# Reading a nanobody interface with endothelial cell-selective adhesion molecule

The starting design is a 122-residue nanobody (VHH) that sits mainly against the strands of the Ig-like V-type domain of endothelial cell-selective adhesion molecule from Macaca fascicularis.

Target sequence: ELQLHLPANQLQAVEGGEVVLPAWYTLHAEVSSAQPGEVPFVMWFFKDKEKEDQVLSYINGVTTSKPGVSLVYSMPSRNLSLRLEGLQEKDSGPYSCSVNVQDKNGQASGHSIK

Starting nanobody: EVQLVESGGGVVQPGGSLRLSCAASGFTFRKYLMYWYRQAAGIERELIASILSDGSANYVDSVKGRFTISRDNSENTMYLQMNSLRAEDTGLYYCASLGLDDGPDREWLFYWGQGTLVTVSS

Co-folded model of the target and the binder:
Amino acid sequence: ELQLHLPANQLQAVEGGEVVLPAWYTLHAEVSSAQPGEVPFVMWFFKDKEKEDQVLSYINGVTTSKPGVSLVYSMPSRNLSLRLEGLQEKDSGPYSCSVNVQDKNGQASGHSIK
Amino acid sequence: EVQLVESGGGVVQPGGSLRLSCAASGFTFRKYLMYWYRQAAGIERELIASILSDGSANYVDSVKGRFTISRDNSENTMYLQMNSLRAEDTGLYYCASLGLDDGPDREWLFYWGQGTLVTVSS
Repeated sequence: ELQLHLPANQLQAVEGGEVVLPAWYTLHAEVSSAQPGEVPFVMWFFKDKEKEDQVLSYINGVTTSKPGVSLVYSMPSRNLSLRLEGLQEKDSGPYSCSVNVQDKNGQASGHSIK
Repeated sequence: EVQLVESGGGVVQPGGSLRLSCAASGFTFRKYLMYWYRQAAGIERELIASILSDGSANYVDSVKGRFTISRDNSENTMYLQMNSLRAEDTGLYYCASLGLDDGPDREWLFYWGQGTLVTVSS
């Protein structure tokens, strides 16, 4: 039972600036921090009209991202907030986050669009 | 049907180089995150490199600076260039893909190859 929270509905930034897209998940409606052995698999996407591209992934300890894209918090973490730097108008649009969490009890997934 | 077929493994001396290939079919290659895993005897598979559709890549520290992951979306093929090979790089190398389906639930889709063996020994 995983819930992904993306509370910011609309963010504004100046060209060349930076913005943070807040995101975090809760698992089993329990404690807010990750338990030992909990492994999140994270993907962030940007959709420009019909084209949806990955802008960041975190898989098994490796973060891979486009230039100017990073995670705010050190992984592993239930806080998946995304930092975007060097913004241009082409970066304006909906971002989405998908997470798949694996632990001793199995795996759970969530997806949300901002 | 989805297929990931690795090739290019072999026996090489320490300090040598190999280039692995992963030929993909049965899915829209451009939309998927691709990565390489390796497995030494008696150890769980470990992720070593990951690459996004635009070529942005990253690596675990043990291979950073020595291995280069790349992809050719027009050929549906991913590559791993392995330089300065060491004995501890010996293992079975797997390519893998990860994507989300286009359905309303956006399910995670994981696919694995069969592996290609790399042996680094004098």

Residues are numbered sequentially along each chain, not by an antibody scheme. The binder's CDR1 loop lies beside a polar stretch of the target, Lys51 to Gln54, while CDR2 runs along target Val62 to Lys66. CDR3 covers a largely hydrophobic patch around target Phe41, Met43 and Phe45, and the binder's framework residues Tyr37 and Leu47 meet target Asn60.

All structures and changes in binding described here are computed, and none has been checked by experiment. Each mutant is compared with the baseline, the best design up to that point.

## 1. L33V

What happens when the binder's Leu33, in CDR1, becomes valine?

Prediction: L33V underperforms the starting design in silico by a wide margin. Leu33 rests against target Ser57, whereas the mutant cannot be placed reliably on the target. Valine is shorter and branches nearer the backbone, which may spoil the fit in this particular sequence background.

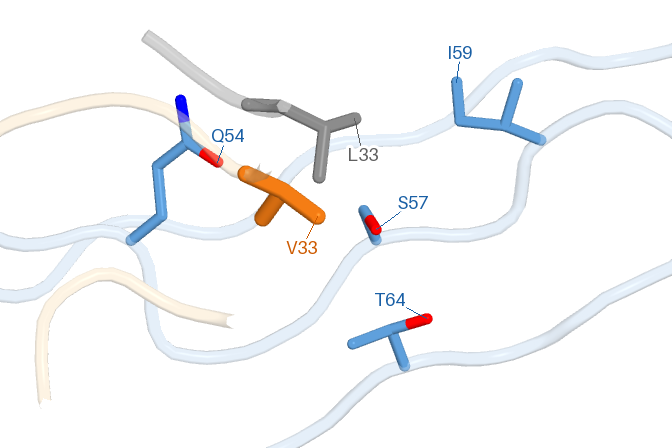
L33V is shown with the old side chain in gray, the new one in orange, and target Gln54, Ser57, Ile59 and Thr64 in blue. In every panel, a dashed line is a polar contact in that particular model; the text follows the consensus of the predictions, so the two can differ.

## 2. R30S

How does the binder fare with serine in place of CDR1's Arg30?

Prediction: R30S is a much poorer predicted binder. Arg30 forms a salt bridge with target Asp53 and lies against target Lys51, despite their like charges. The mutant has no dependable model, but a short, neutral serine cannot make that salt bridge, a plausible part of the cost.

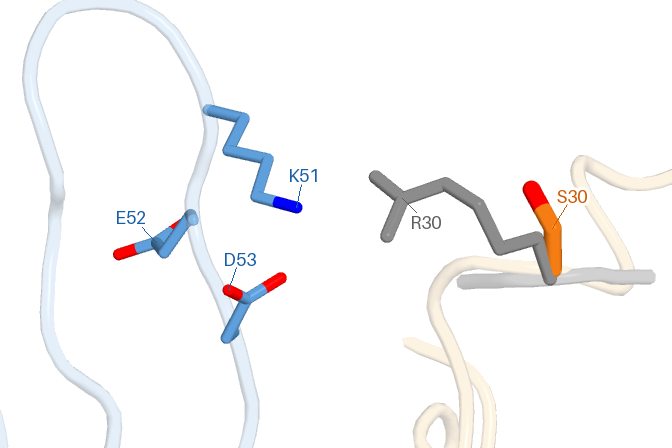
R30S is shown with target Lys51, Glu52 and Asp53.

## 3. R106N

What follows from changing Arg106, in CDR3, to asparagine?

Prediction: With R106N, predicted binding is far weaker. Arg106 pairs with target Glu52, and the mutant's position on the target is uncertain. Asparagine is polar but lacks arginine's charge and reach, which suggests that this acidic site favors a long, positive partner.

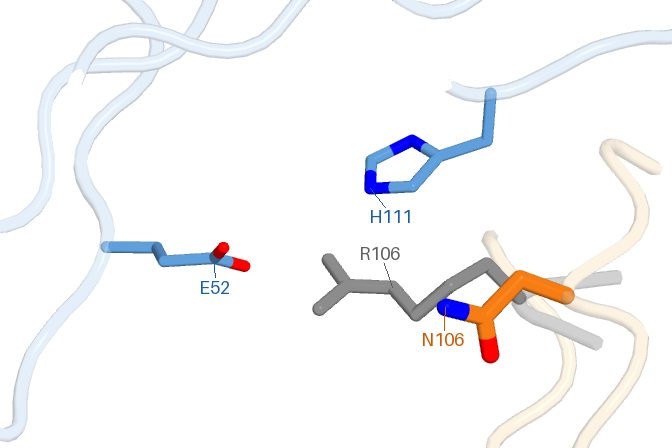
R106N appears beside target Glu52 and His111.

## 4. F110L

How does leucine compare with phenylalanine at CDR3 position 110?

Prediction: F110L is predicted to be strongly deleterious. Phe110 leans on target Phe41, and no convincing arrangement emerges for the mutant. Since leucine is also hydrophobic, the size or flat face of the ring may be what matters.

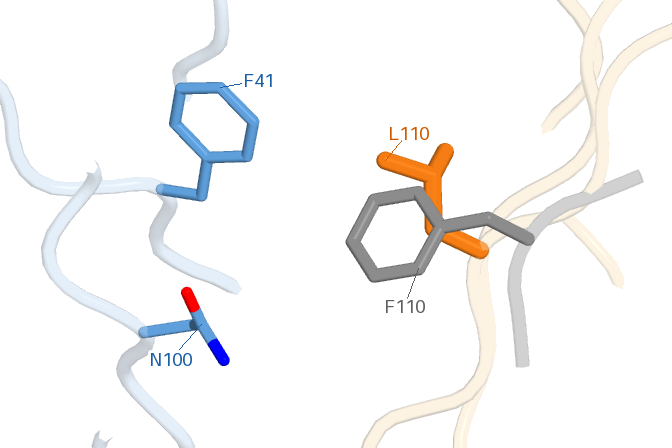
F110L is drawn with target Phe41 and Asn100.

## 5. L98E

What is the effect of glutamate in place of CDR3's Leu98?

Prediction: L98E greatly underperforms the baseline in silico. Leu98 nestles against target Met43 and Ile59, both nonpolar. The mutant's contacts are unresolved, but burying a carboxylate there would probably strip it of water without offering a compensating charge.

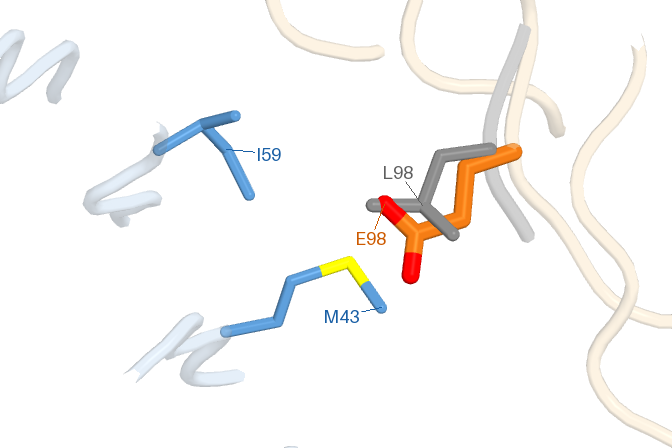
L98E is laid onto the earlier design's pose, with target Met43 and Ile59.

## 6. L98F

What if the same Leu98 becomes phenylalanine?

Prediction: Predicted binding is much weaker for L98F. The ring keeps the nonpolar character that suits target Met43 and Ile59, yet the mutant finds no trustworthy placement. Together with L98E, this suggests that shape matters here as well as hydrophobicity. The starting design remains the baseline.

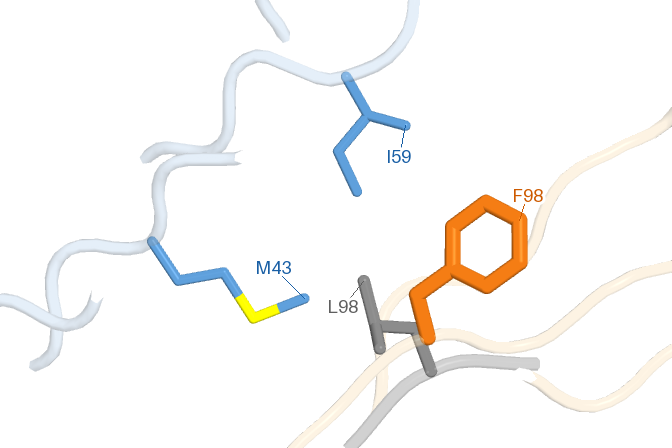
L98F is shown next to target Met43 and Ile59.

## 7. Y32F

How does the binder respond when Tyr32, in CDR1, becomes phenylalanine?

Prediction: Y32F outperforms the starting design in silico and becomes the baseline. The mutation removes only a hydroxyl, and both rings merely graze target Gln54. Nearby, binder Ser53 loses a hydrogen bond to that same target residue. These contacts do not explain the gain, although an effect on how CDR1 sits is possible. Phe32 is carried forward.

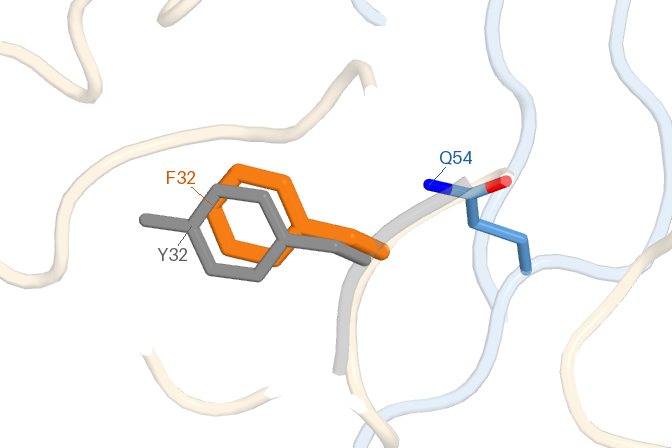
Y32F is shown with target Gln54.

## 8. L33S

With Phe32 in place, what does serine do at neighboring position 33?

Prediction: L33S is a far poorer predicted binder. In this baseline, Leu33 touches target Ile59 as well as Ser57. The mutant cannot be positioned with confidence, and a small, polar serine presumably leaves that surface poorly covered.

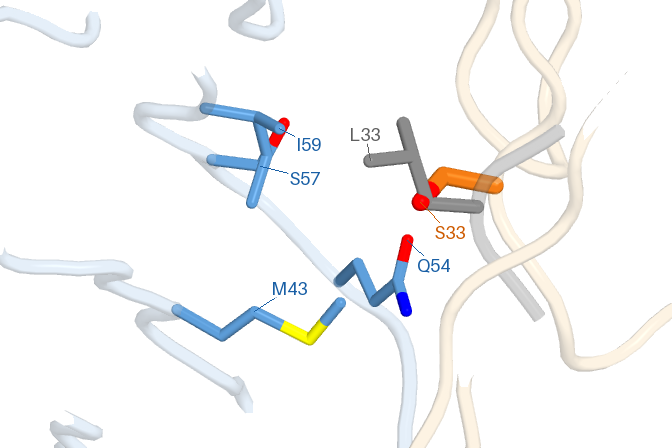
L33S appears with target Met43, Gln54, Ser57 and Ile59.

## 9. L33V

How does valine at CDR1 position 33 fare in the Y32F background?

Prediction: L33V is again predicted to be highly deleterious. No reliable model shows what replaces leucine's packing against target Ser57 and Ile59. Valine's shorter reach may be a handicap in this background too, and Leu33 stays.

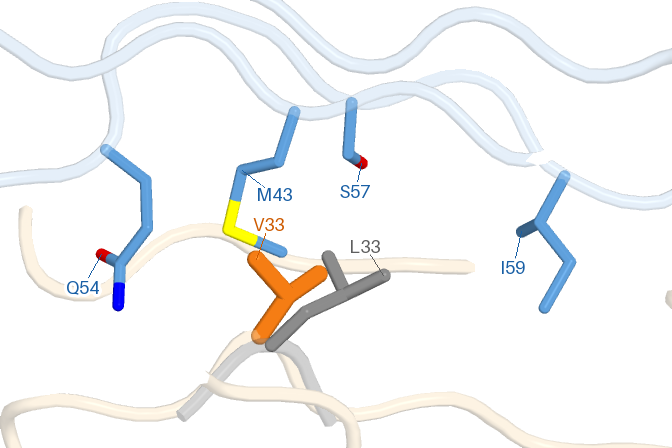
L33V is drawn among target Met43, Gln54, Ser57 and Ile59.

## 10. L52W

What happens when Leu52, in CDR2, becomes tryptophan?

Prediction: L52W makes predicted binding far weaker. Leu52 fits between two stretches of the target, touching Gln54 and Val55 in one and Thr64 and Ser65 in the other. The mutant's binding geometry is unclear, but the large indole may well overfill that space.

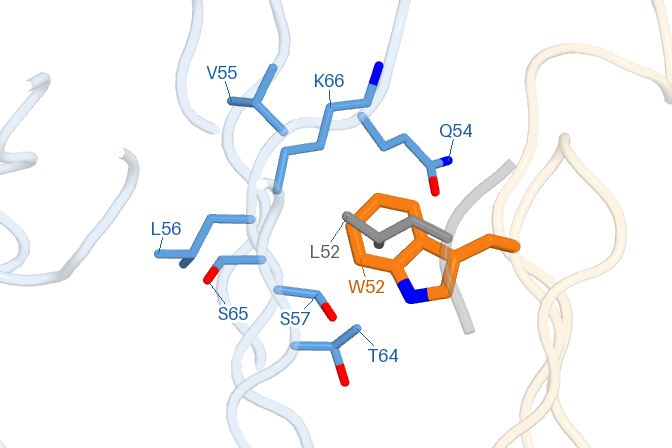
L52W is shown with target Gln54 to Ser57 and Thr64 to Lys66.

## 11. W108F

How does phenylalanine compare with tryptophan at CDR3 position 108?

Prediction: In silico, W108F underperforms badly. Trp108 spreads across target Phe41, Val42, Met43, Ser98, Val99 and Asn100, and hydrogen-bonds to Ser98. The mutant has no well-defined placement. Phenylalanine covers less area and has no ring NH to donate, so aromatic character alone appears insufficient.

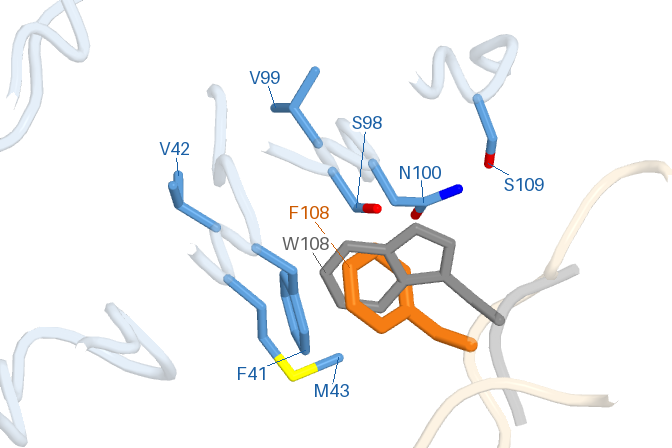
W108F appears with target Phe41 to Met43, Ser98 to Asn100, and Ser109.

## 12. S56Q

What comes of replacing Ser56, in CDR2, with glutamine?

Prediction: S56Q is a much poorer predicted binder. Ser56 only brushes target Thor64, Ser65, Lys66 and Pro67, and the mutant complex is too uncertain to read. Such light contact does not account for so large a loss, though a longer side chain might crowd the rim or disturb CDR2.

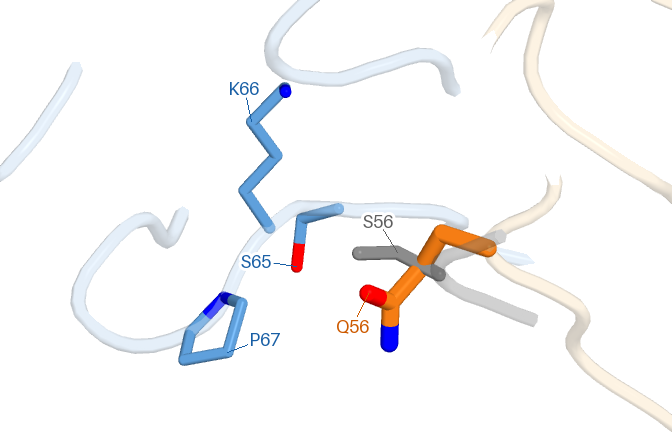
S56Q is drawn beside target Ser65, Lys66 and Pro67.

## 13. W108M

What does methionine do in place of CDR3's Trp108?

Prediction: W108M is predicted to be severely deleterious. Tryptophan's broad packing and its hydrogen bond to target Ser98 give way to a complex with no settled geometry. Flexible methionine, like phenylalanine, lacks the indole's area and its donor, and these mutants cannot tell us which matters more.

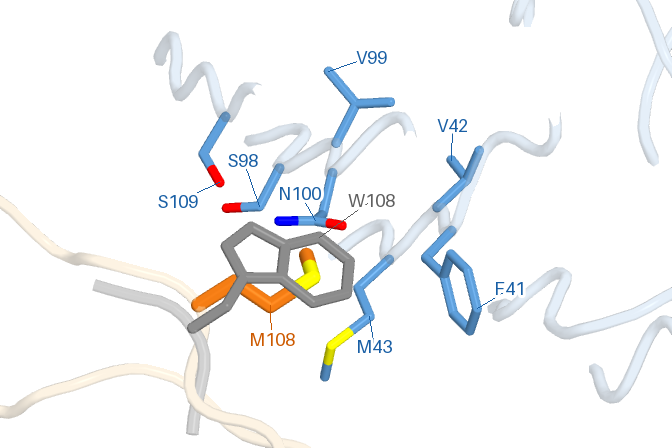
W108M is shown with target Phe41 to Met43, Ser98 to Asn100, and Ser109.

## 14. R30L

How does the binder fare when CDR1's Arg30 becomes leucine?

Prediction: Predicted binding is much weaker with R30L. In the baseline, Arg30 still pairs with target Asp53 while lying close to target Lys51. The mutant cannot be placed dependably. Leucine removes both the attraction and the repulsion, and a nonpolar group probably suits this charged surface poorly.

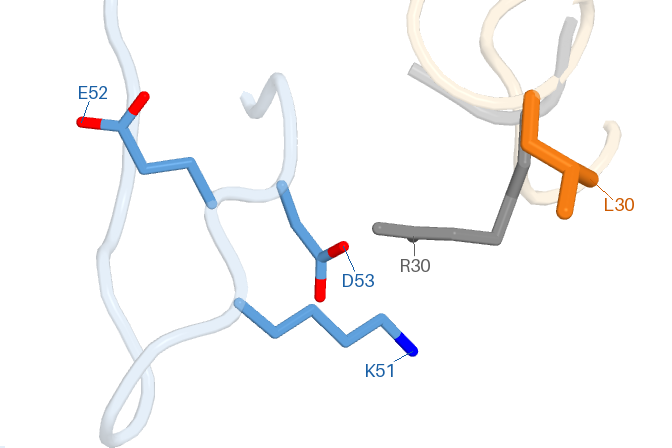
R30L appears beside target Lys51, Glu52 and Asp53.

## 15. S50F

What is the effect of phenylalanine in place of Ser50, in CDR2?

Prediction: S50F underperforms the baseline in silico by a large margin. Ser50 hydrogen-bonds to target Thr64, while the mutant yields no credible arrangement. Phenylalanine removes the hydroxyl and adds considerable bulk, and either change could be responsible.

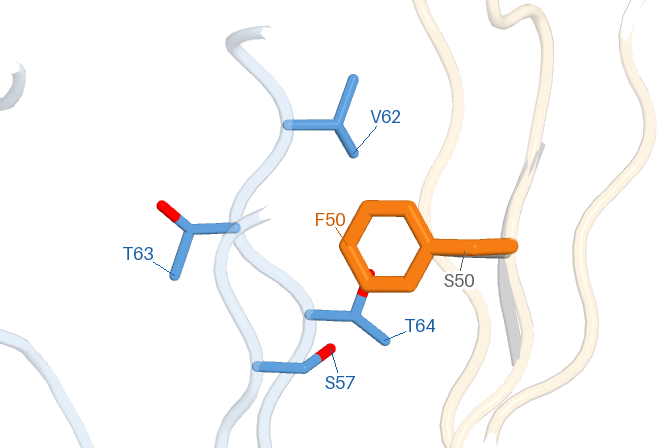
S50F is laid onto the earlier design's pose, with target Ser57, Val62, Thr63 and Thr64.

## 16. R30E

What happens when glutamate takes the place of CDR1's Arg30?

Prediction: R30E is a poorer predicted binder, though the drop is smaller than with serine or leucine. The salt bridge to target Asp53 disappears, and Glu30 makes no lasting target contact. Elsewhere, binder Asp54 gains a salt bridge with target Lys66, and binder Leu33 trades target Ile59 for Met43 and Gln54.

Every replacement of Arg30 gives up the charge that complements target Asp53, a likely shared cost. The new contacts, or a kinder charge near target Lys51, may soften it here. Y32F remains the baseline.

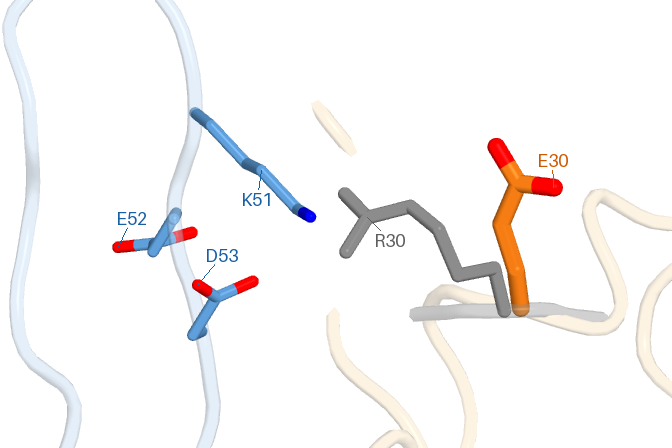
R30E is drawn with target Lys51, Glu52 and Asp53.

## 17. L52N

How does asparagine compare with leucine at CDR2 position 52?

Prediction: L52N is predicted to be strongly deleterious. Leucine's contacts with target Gln54, Val55, Thr64 and Ser65 have no reliable counterpart in the mutant. Asparagine is similar in size but polar, so this result and L52W together suggest a site for a medium-sized hydrophobic group.

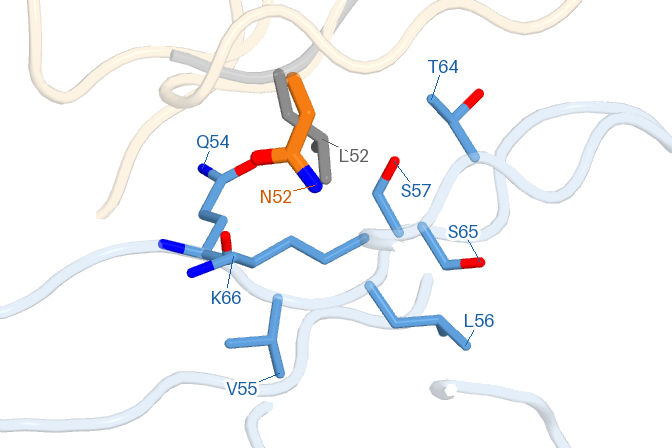
L52N is laid onto the earlier design's pose, with target Gln54 to Ser57 and Thr64 to Lys66.

## 18. N58A

What follows from changing Asn58, in CDR2, to alanine?

Prediction: N58A is a better predicted binder and joins Y32F in the baseline. Asn58 lies against target Val62 and Thr64 and hydrogen-bonds to the backbone of target Thr63. Ala58 keeps only the Thr64 contact, and binder Leu33 and Leu98 both lose touch with target Ile59.

These losses do not explain the improvement. One possibility is that the amide's hydrogen bond fails to repay the cost of shedding water, a cost that a methyl group avoids.

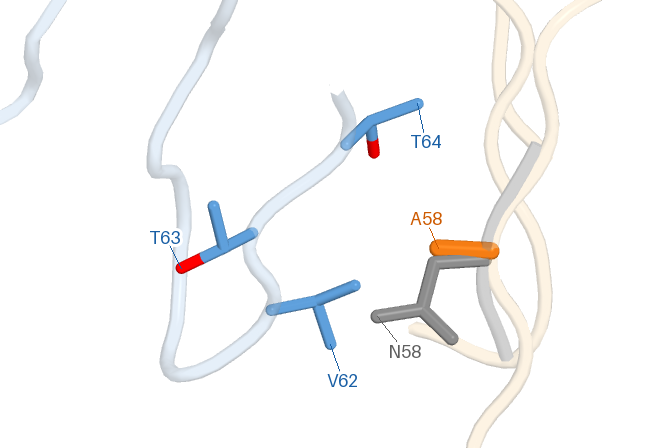
N58A is shown with target Val62, Thr63 and Thr64.

## 19. L33V

How does valine at CDR1 position 33 fare alongside both Phe32 and Ala58?

Prediction: Here L33V is predicted to be roughly neutral, so the baseline keeps leucine. Leu33 touches target Ser57, while Val33 meets target Met43 and Gln54 as well. Binder Ser53 gains hydrogen bonds to target Gln54, and binder Leu98 gains contact with target Met43. In exchange, binder Leu100 loses target Met43 and Ser98, and binder Trp108 loses its hydrogen bond to Ser98.

The gains and losses may cancel. Because the same mutation is very costly in both backgrounds with Asn58, its predicted effect evidently depends on the rest of the binder.

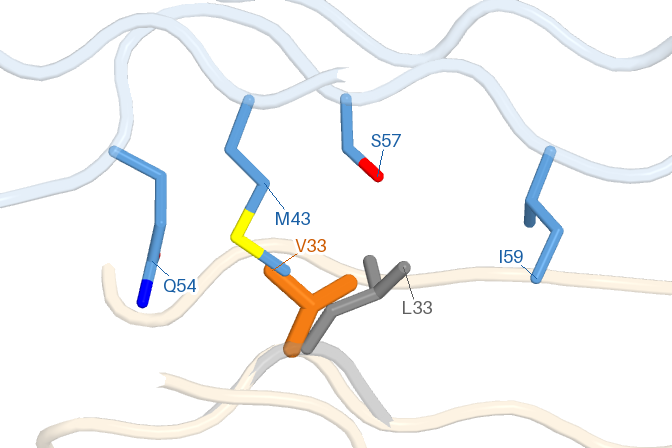
L33V appears with target Met43, Gln54, Ser57 and Ile59.

## The best design

The best design carries Y32F and N58A: EVQLVESGGGVVQPGGSLRLSCAASGFTFRKFLMYWYRQAAGIERELIASILSDGSAAYVDSVKGRFTISRDNSENTMYLQMNSLRAEDTGLYYCASLGLDDGPDREWLFYWGQGTLVTVSS

It is a far better predicted binder than the starting design, and its interface is modelled with moderate confidence.

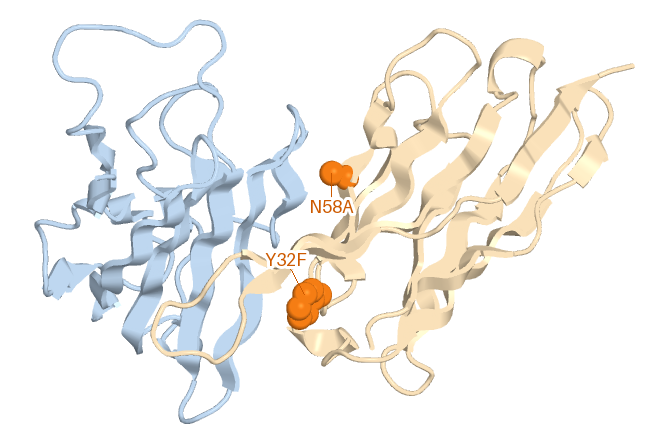
The whole final complex is shown with the target in pale blue, the binder in pale orange, and the side chains changed by Y32F and N58A as orange spheres.

## What this target wants from a binder

Over the target's hydrophobic patch, the predictions favor large aromatic side chains in CDR3: Trp108 for broad packing and a hydrogen bond to target Ser98, and Phe110 against target Phe41. They favor medium-sized hydrophobic residues at binder positions 52 and 33, with valine tolerated at 33 only in the background containing Ala58. Leucine is also preferred at binder position 98, although it is varied only in the starting design and is not among the final design's main contacts.

At the charged stretch, the predictions favor binder Arg30 and Arg106 opposite target Asp53 and Glu52, respectively. In CDR2 they prefer small residues: Ser50 to hydrogen-bond with target Thr64, Ala58 to rest against it, and Ser56 at the rim. Binder Phe32 is favored over tyrosine for reasons the contacts leave open.

The predictions argue against shrinking the CDR3 aromatics at 108 and 110, replacing either salt-bridging arginine, adding bulk at binder positions 50, 52, 56 or 98, and putting polar groups at 33, 52 or 98.